Sequence variants of a minibinder against a PadR-family protein

The target is a bacterial protein containing the N-terminal domain of the PadR transcription regulators. The sequence used here may be one domain of the full protein.

Target sequence: MNKDNAIIQIKKGALEYCVLAVIAREENYGYQIVKILGEHGLITPEGTIYPLLARLKKDGLVTAAWRAPKQGSPRKYYRITDAGDAALKEFRLSWSDFAGSVDCVLLKNNRGA

Starting design, a minibinder of 70 residues: GERELINAILELGRKYGLDPGYVQRLIDAVRNGDVAALKRLLAEHERSPKSDPPVIDVLYSFIEEVKAAQ

Structure prediction before any mutation:
């Protein structure tokens, strides 16, 4: 069992914006979002995404619609809103600053300061 | 709404060959706003050797939509 609780909490804090980033590239549905994020090791239980998507929709960061494609089942597709895109852009900057600050402290002696 | 969910259930059953009794229980759960029944029906499908990721995706979406209506 992984005892690195700190990494788990960092991943949980970023997950919402990783979901937004996937949706921002292309409107998408829950299972495909889980698959994409799973390829990057960012989500394991497939059911955790759906309450998060509901919250993003409630907060106005995405819209959702049921679509019946020519082939396949009806699915609930998510599309990013202007508010969601703005939130994602702001998060990218904040994340870059945060990660740089952490790296500066954690890696100070290793980088030949 | 409820009508959209029921239509999605019927299409899901047709596309993936779901048992008609299972389909009826899904319809009943949506009509009754019965989140617990939907969760049980999801678990039944997940345990099936024939479980389908698209069906699982739709069932999770039903659960969240019914929860939001309450």

The site on the target includes Gly30, Tyr31, Gly47, Tyr50, Pro51 and Ala54 in helices, and Trp66, Arg75 and Lys76 in strands. Loops supply Tyr29, Glu46, Ala68, Pro69, Gly72, Ser73 and Pro74.

All structures and outcomes here are computed rather than measured, so every verdict on binding is a prediction. Each step mutates the working design, meaning the best so far, and is compared with it.

Step 1. How does Y60W+E64G compare with the starting design?

Result: It is predicted to underperform. On binder helix 4, Tyr60 lies against target Gly47 and Tyr50, and Glu64 against target Tyr50 and Pro51. The variant cannot be placed reliably on the target. The larger ring may fit poorly, or glycine may loosen the helix.

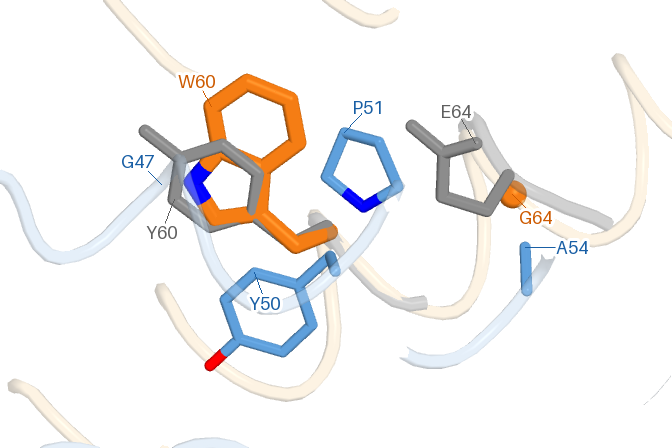
Y60W+E64G laid onto the earlier pose, with old side chains gray, new ones orange, and target Gly47, Tyr50, Pro51 and Ala54 blue. Dashes in these pictures mark polar contacts in a single prediction; only those that persist from model to model count as bonds in the text.

Step 2. Does A8F+D57I help or hurt?

Result: It hurts predicted binding. Ala8 on binder helix 1 touches target Pro74. Asp57 on helix 4 hydrogen-bonds to the target's Tyr31 backbone and Tyr50, and forms a salt bridge with its Arg75. Isoleucine cannot supply those bonds, and phenylalanine may crowd the proline, but the variant's position is too uncertain to tell.

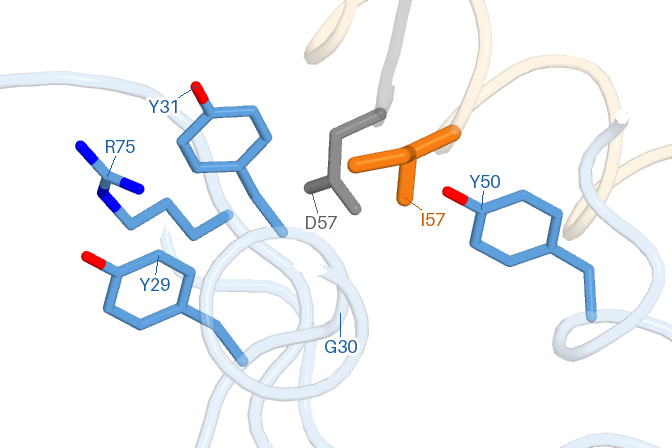
D57I beside target Tyr31, Tyr50 and Arg75.

Step 3. How does V58T+L59I rate as a modification?

Result: Most likely harmful to modelled binding. On binder helix 4, Val58 rests against target Trp66, while Leu59 has no lasting contact with the target. No dependable bound arrangement emerges for the variant. Threonine's hydroxyl may suit the aromatic ring less well than valine's methyl, though either mutation could be responsible.

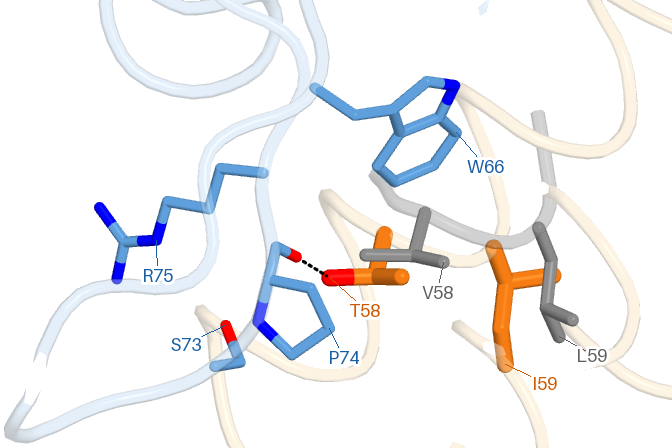
V58T+L59I with target Trp66, Ser73, Pro74 and Arg75.

Step 4. Is S61Y helpful, harmful or neutral?

Result: It is expected to hurt. Ser61 on binder helix 4 sits against target Trp66 and Lys76, and with tyrosine there the binder's placement becomes uncertain. The space beside these two large residues probably cannot take a ring.

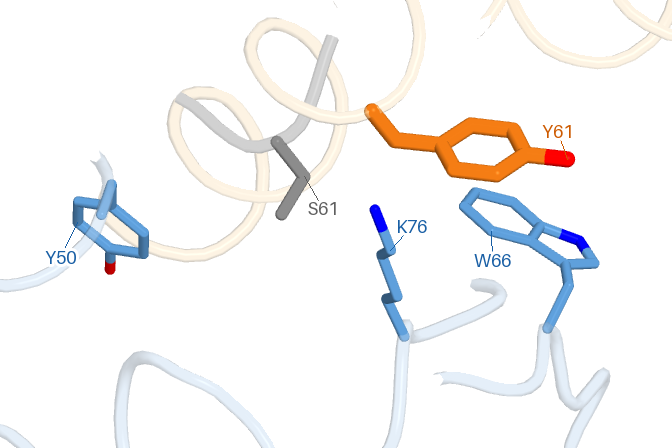
S61Y near target Tyr50, Trp66 and Lys76.

Step 5. Would E11Q+F62I make a stronger or a weaker candidate?

Result: Far stronger, the prediction suggests. On binder helix 1, Gln11 touches target Pro74 as Glu11 does before the change. On helix 4, Ile62 takes over from Phe62 against target Trp66. A neutral amide may suit the proline's loop better than a charge, and a compact aliphatic group may fit the tryptophan better than another ring. With the partners unchanged, the contacts do not show which matters. Both mutations enter the working design.

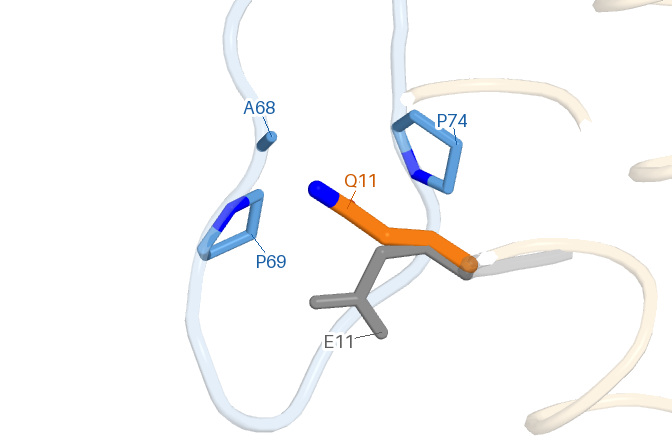
E11Q beside target Ala68, Pro69 and Pro74.

Step 6. How does I56Y fare against the new working design?

Result: It probably underperforms, by the computed ranking. Both side chains at this binder helix 4 position only graze target Glu46. Elsewhere, binder Tyr60 loses its contact with that glutamate, and binder Lys15 trades a hydrogen bond to the target's Gln71 backbone for contact with Gly72. These indirect shifts may account for the decline.

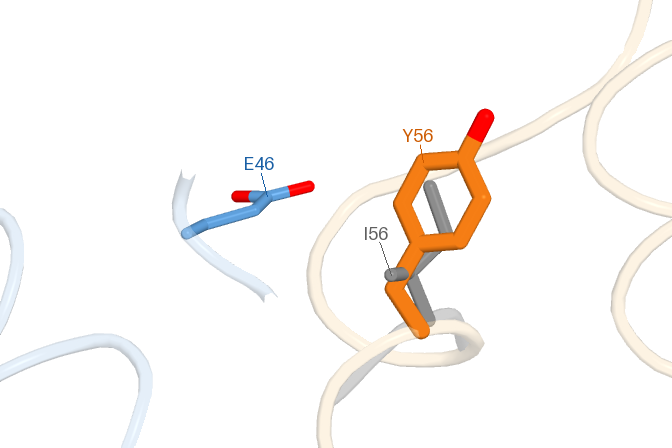
I56Y near target Glu46.

Step 7. Does Y60V+I62F help or hurt?

Result: It hurts greatly in the prediction. Binder Tyr60 spans target Glu46, Gly47 and Tyr50, a surface that valine is probably too short to cover. The other mutation returns phenylalanine to the position facing target Trp66. The variant has no reliable fit, and the two effects cannot be separated.

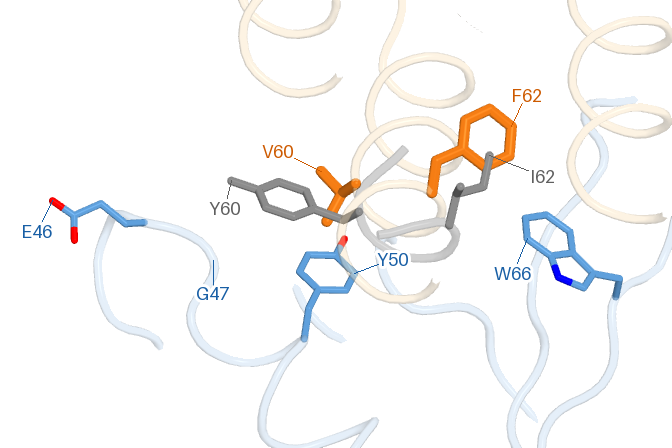
Y60V+I62F with target Glu46, Gly47, Tyr50 and Trp66.

Step 8. How should A43I be rated as a change to the binder?

Result: Harmful to predicted binding, most likely. Neither alanine nor isoleucine at this position on binder helix 3 keeps in touch with the target, so the contacts do not explain the result. Isoleucine's lower preference for helices is one possible cause.

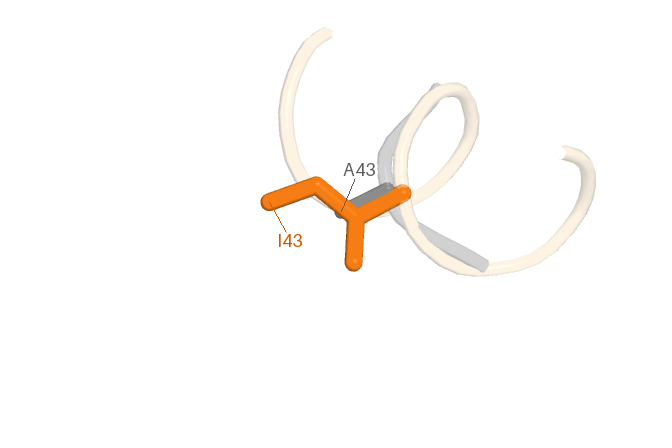
A43I, with no target residue close enough to be drawn.

Step 9. Does L12F help, hurt or make no difference?

Result: It is predicted to hurt badly. Phe12 on binder helix 1 meets target Pro74, just as leucine does. However, binder Glu4 parts from target Trp66, binder Ala8 parts from target Pro74, and binder Lys15 loses its hydrogen bond to the target's Gln71 backbone. The bulkier ring may push this helix away from its other partners.

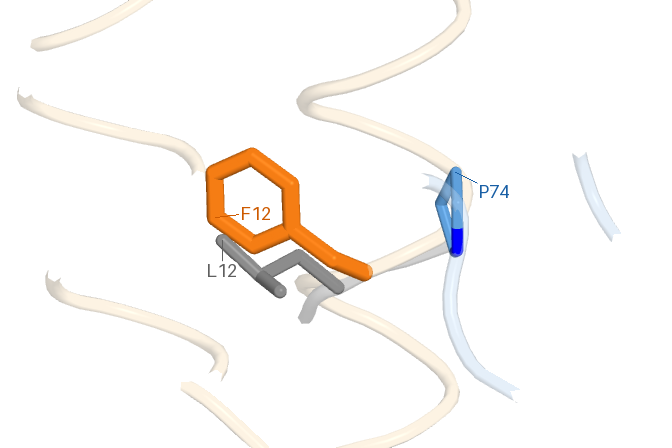
L12F beside target Pro74.

Step 10. Is the E65F variant a stronger or a weaker candidate?

Result: Much weaker, it seems from the model. Glu65 on binder helix 4 hydrogen-bonds to target Trp66 and pairs with the positive charge of target Lys76. Phenylalanine can do neither, which may be why the variant finds no clear position on the target.

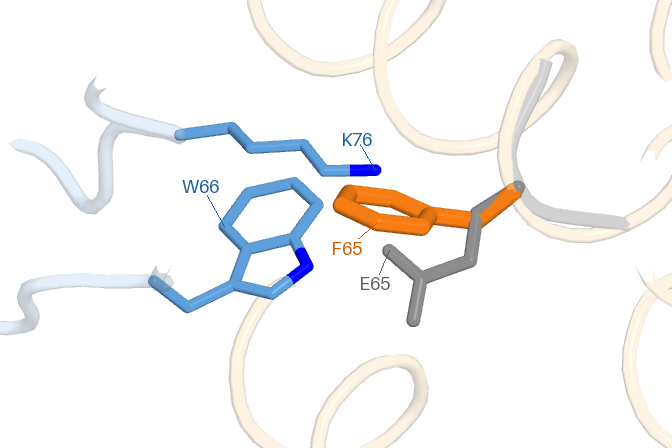
E65F laid onto the earlier pose, with target Trp66 and Lys76.

Step 11. How does K15Y+D57L compare with the working design?

Result: It is expected to fall far short. Lys15 on binder helix 1 hydrogen-bonds to the target's Gln71 backbone, while binder Asp57 holds target Tyr31, Tyr50 and Arg75 despite the like charge of target Glu46 nearby. The variant's contacts cannot be read with confidence. Leucine resembles aspartate in shape but lacks its polar group, a plausible cause, though Tyr15 may contribute.

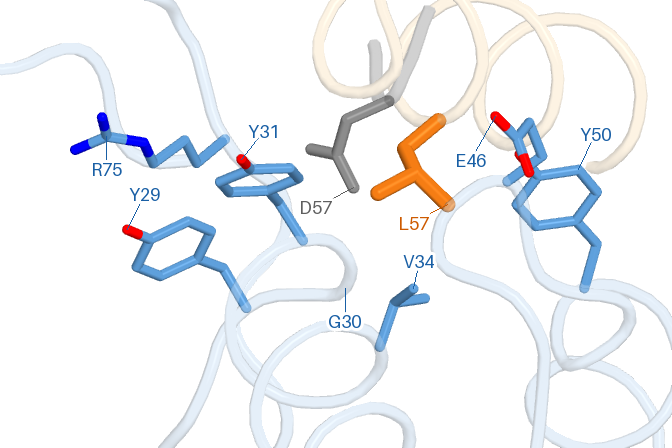
D57L among target Tyr31, Glu46, Tyr50 and Arg75.

Step 12. Does V58I+I62W help or hurt?

Result: It hurts computed binding severely. Binder Val58 nestles against target Trp66 and Pro74, and binder Ile62 also meets Trp66. Both mutations add bulk, and the resulting complex is poorly defined, which suggests crowding around the target's tryptophan.

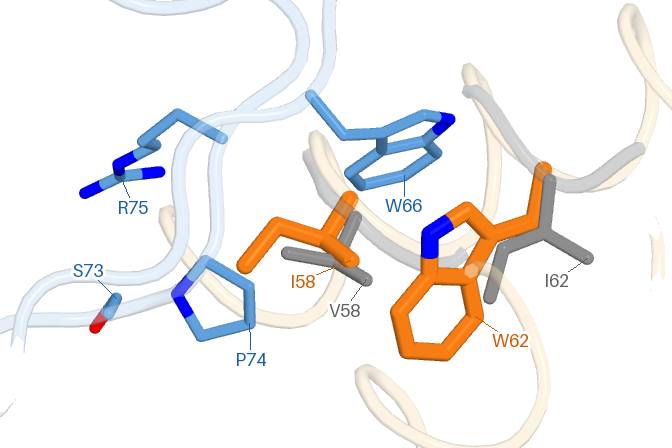
V58I+I62W laid onto the earlier pose, with target Trp66, Ser73, Pro74 and Arg75.

Step 13. How does D57L+S61D rate as a modification?

Result: Very harmful, according to the prediction. The binder again gives up the aspartate that bonds to target Tyr31, Tyr50 and Arg75, and its small serine beside target Trp66 and Lys76 becomes charged. Asp61 could in principle pair with that lysine, but there is no trustworthy bound structure to support the idea.

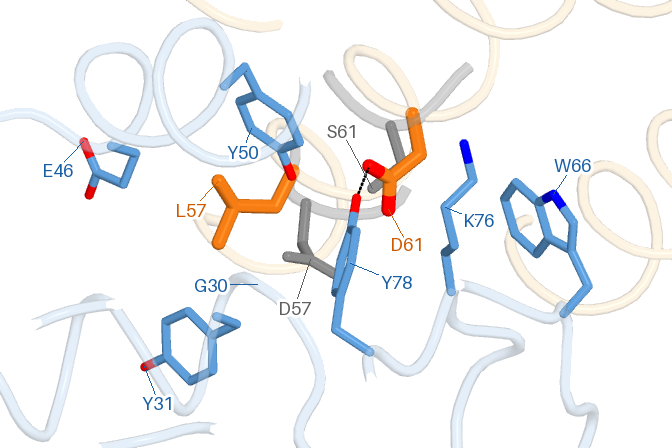
D57L+S61D with target Tyr31, Tyr50, Trp66 and Lys76.

Step 14. Is K15N+D57S helpful, harmful or neutral?

Result: It hurts in the model. Binder Ser57 hydrogen-bonds to target Glu46 and Tyr50, but lacks aspartate's salt bridge to Arg75, its bond to the Tyr31 backbone and its packing against both tyrosines. Binder Asn15 bonds to the target backbone at Gly72 instead of Gln71, and binder Gln11 gains a bond to the backbone of target Pro69. The new bonds apparently do not repay the losses.

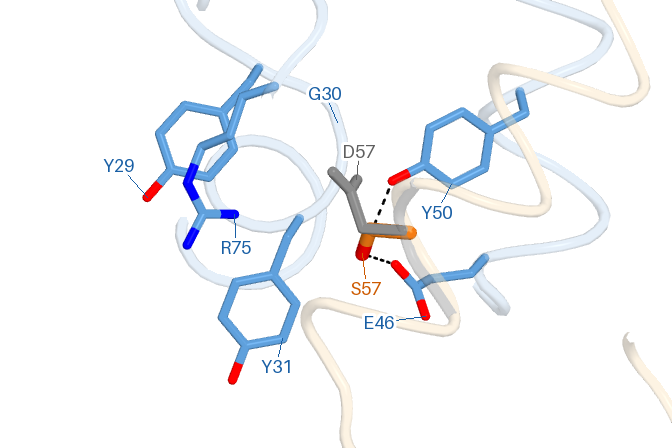
D57S near target Tyr31, Glu46, Tyr50 and Arg75.

Step 15. Would E46K give a stronger or a weaker candidate?

Result: Stronger, as modelled. The binder's Glu46, on helix 3, has no stable target contact in the working design, and in the starting design it lies near the target's own Glu46. Lys46 forms a salt bridge with that target residue, so the gain probably comes from turning a like charge into an opposite one. The mutation is carried forward.

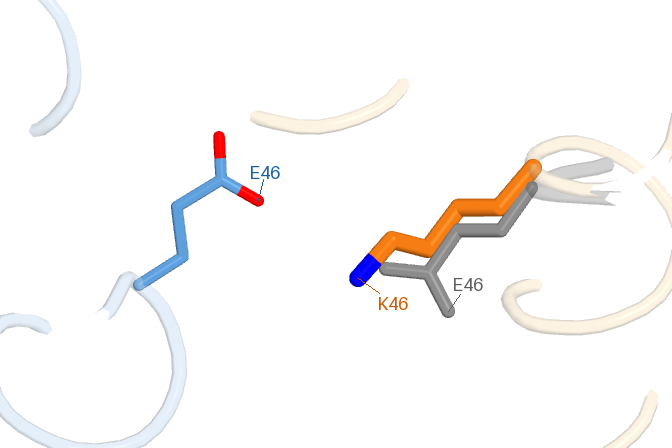
The binder's E46K beside target Glu46.

Step 16. How does L5M+K15I perform against the working design?

Result: It is predicted to outperform it. On binder helix 1, Met5 replaces leucine against target Trp66. Binder Lys15 by now only brushes target Gln71, and Ile15 lies just as lightly by target Gly72, Ser73 and Pro74. Flexible methionine may adapt better to the ring, but the contacts single out neither mutation. Both are kept.

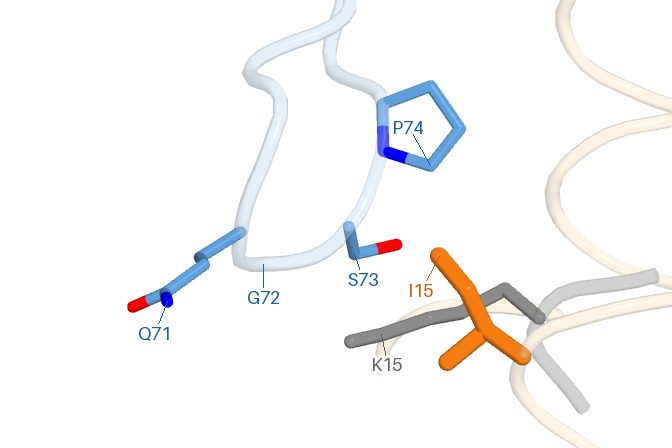
K15I near target Gln71, Gly72, Ser73 and Pro74.

Which design ranks best overall? It is the one carrying L5M+E11Q+K15I+E46K+F62I, which has a confidently modelled interface and is predicted to bind far better than the start.

Final sequence: GEREMINAILQLGRIYGLDPGYVQRLIDAVRNGDVAALKRLLAEHKRSPKSDPPVIDVLYSIIEEVKAAQ

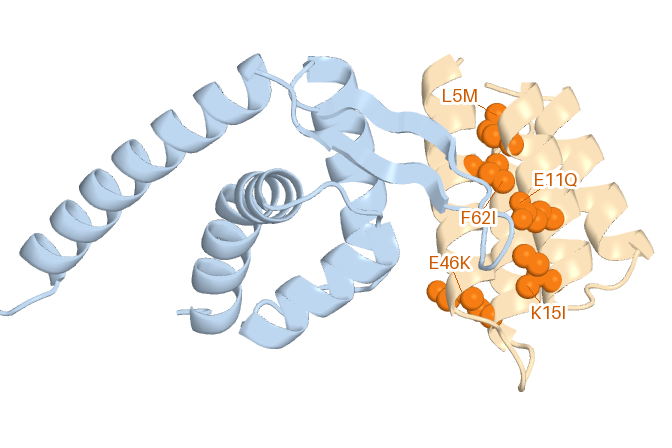
The whole final complex, with the target pale blue, the binder pale orange and the side chains that differ from the start as orange spheres.

What does this target want from a binder? The predictions favor acidic residues at two positions on helix 4: Asp57 for target Tyr31, Tyr50 and Arg75, and Glu65 for target Trp66 and Lys76. Between them, the best design keeps a small Ser61, with aromatic Tyr60 and long Glu64 covering the surface around target Tyr50. Medium-sized nonpolar side chains at binder positions 5, 58 and 62 surround target Trp66. The binder's small Ala8, neutral Gln11 and aliphatic Leu12 meet target Pro74, and a positive charge at binder position 46 complements target Glu46.

The predictions disfavor the aromatic replacements tried alone at binder positions 12, 56, 61 and 65, as well as isoleucine at 43. Every variant that replaces Asp57, Val58 or Tyr60 also ranks lower, so keeping them is prudent, although each of those variants carries a second mutation.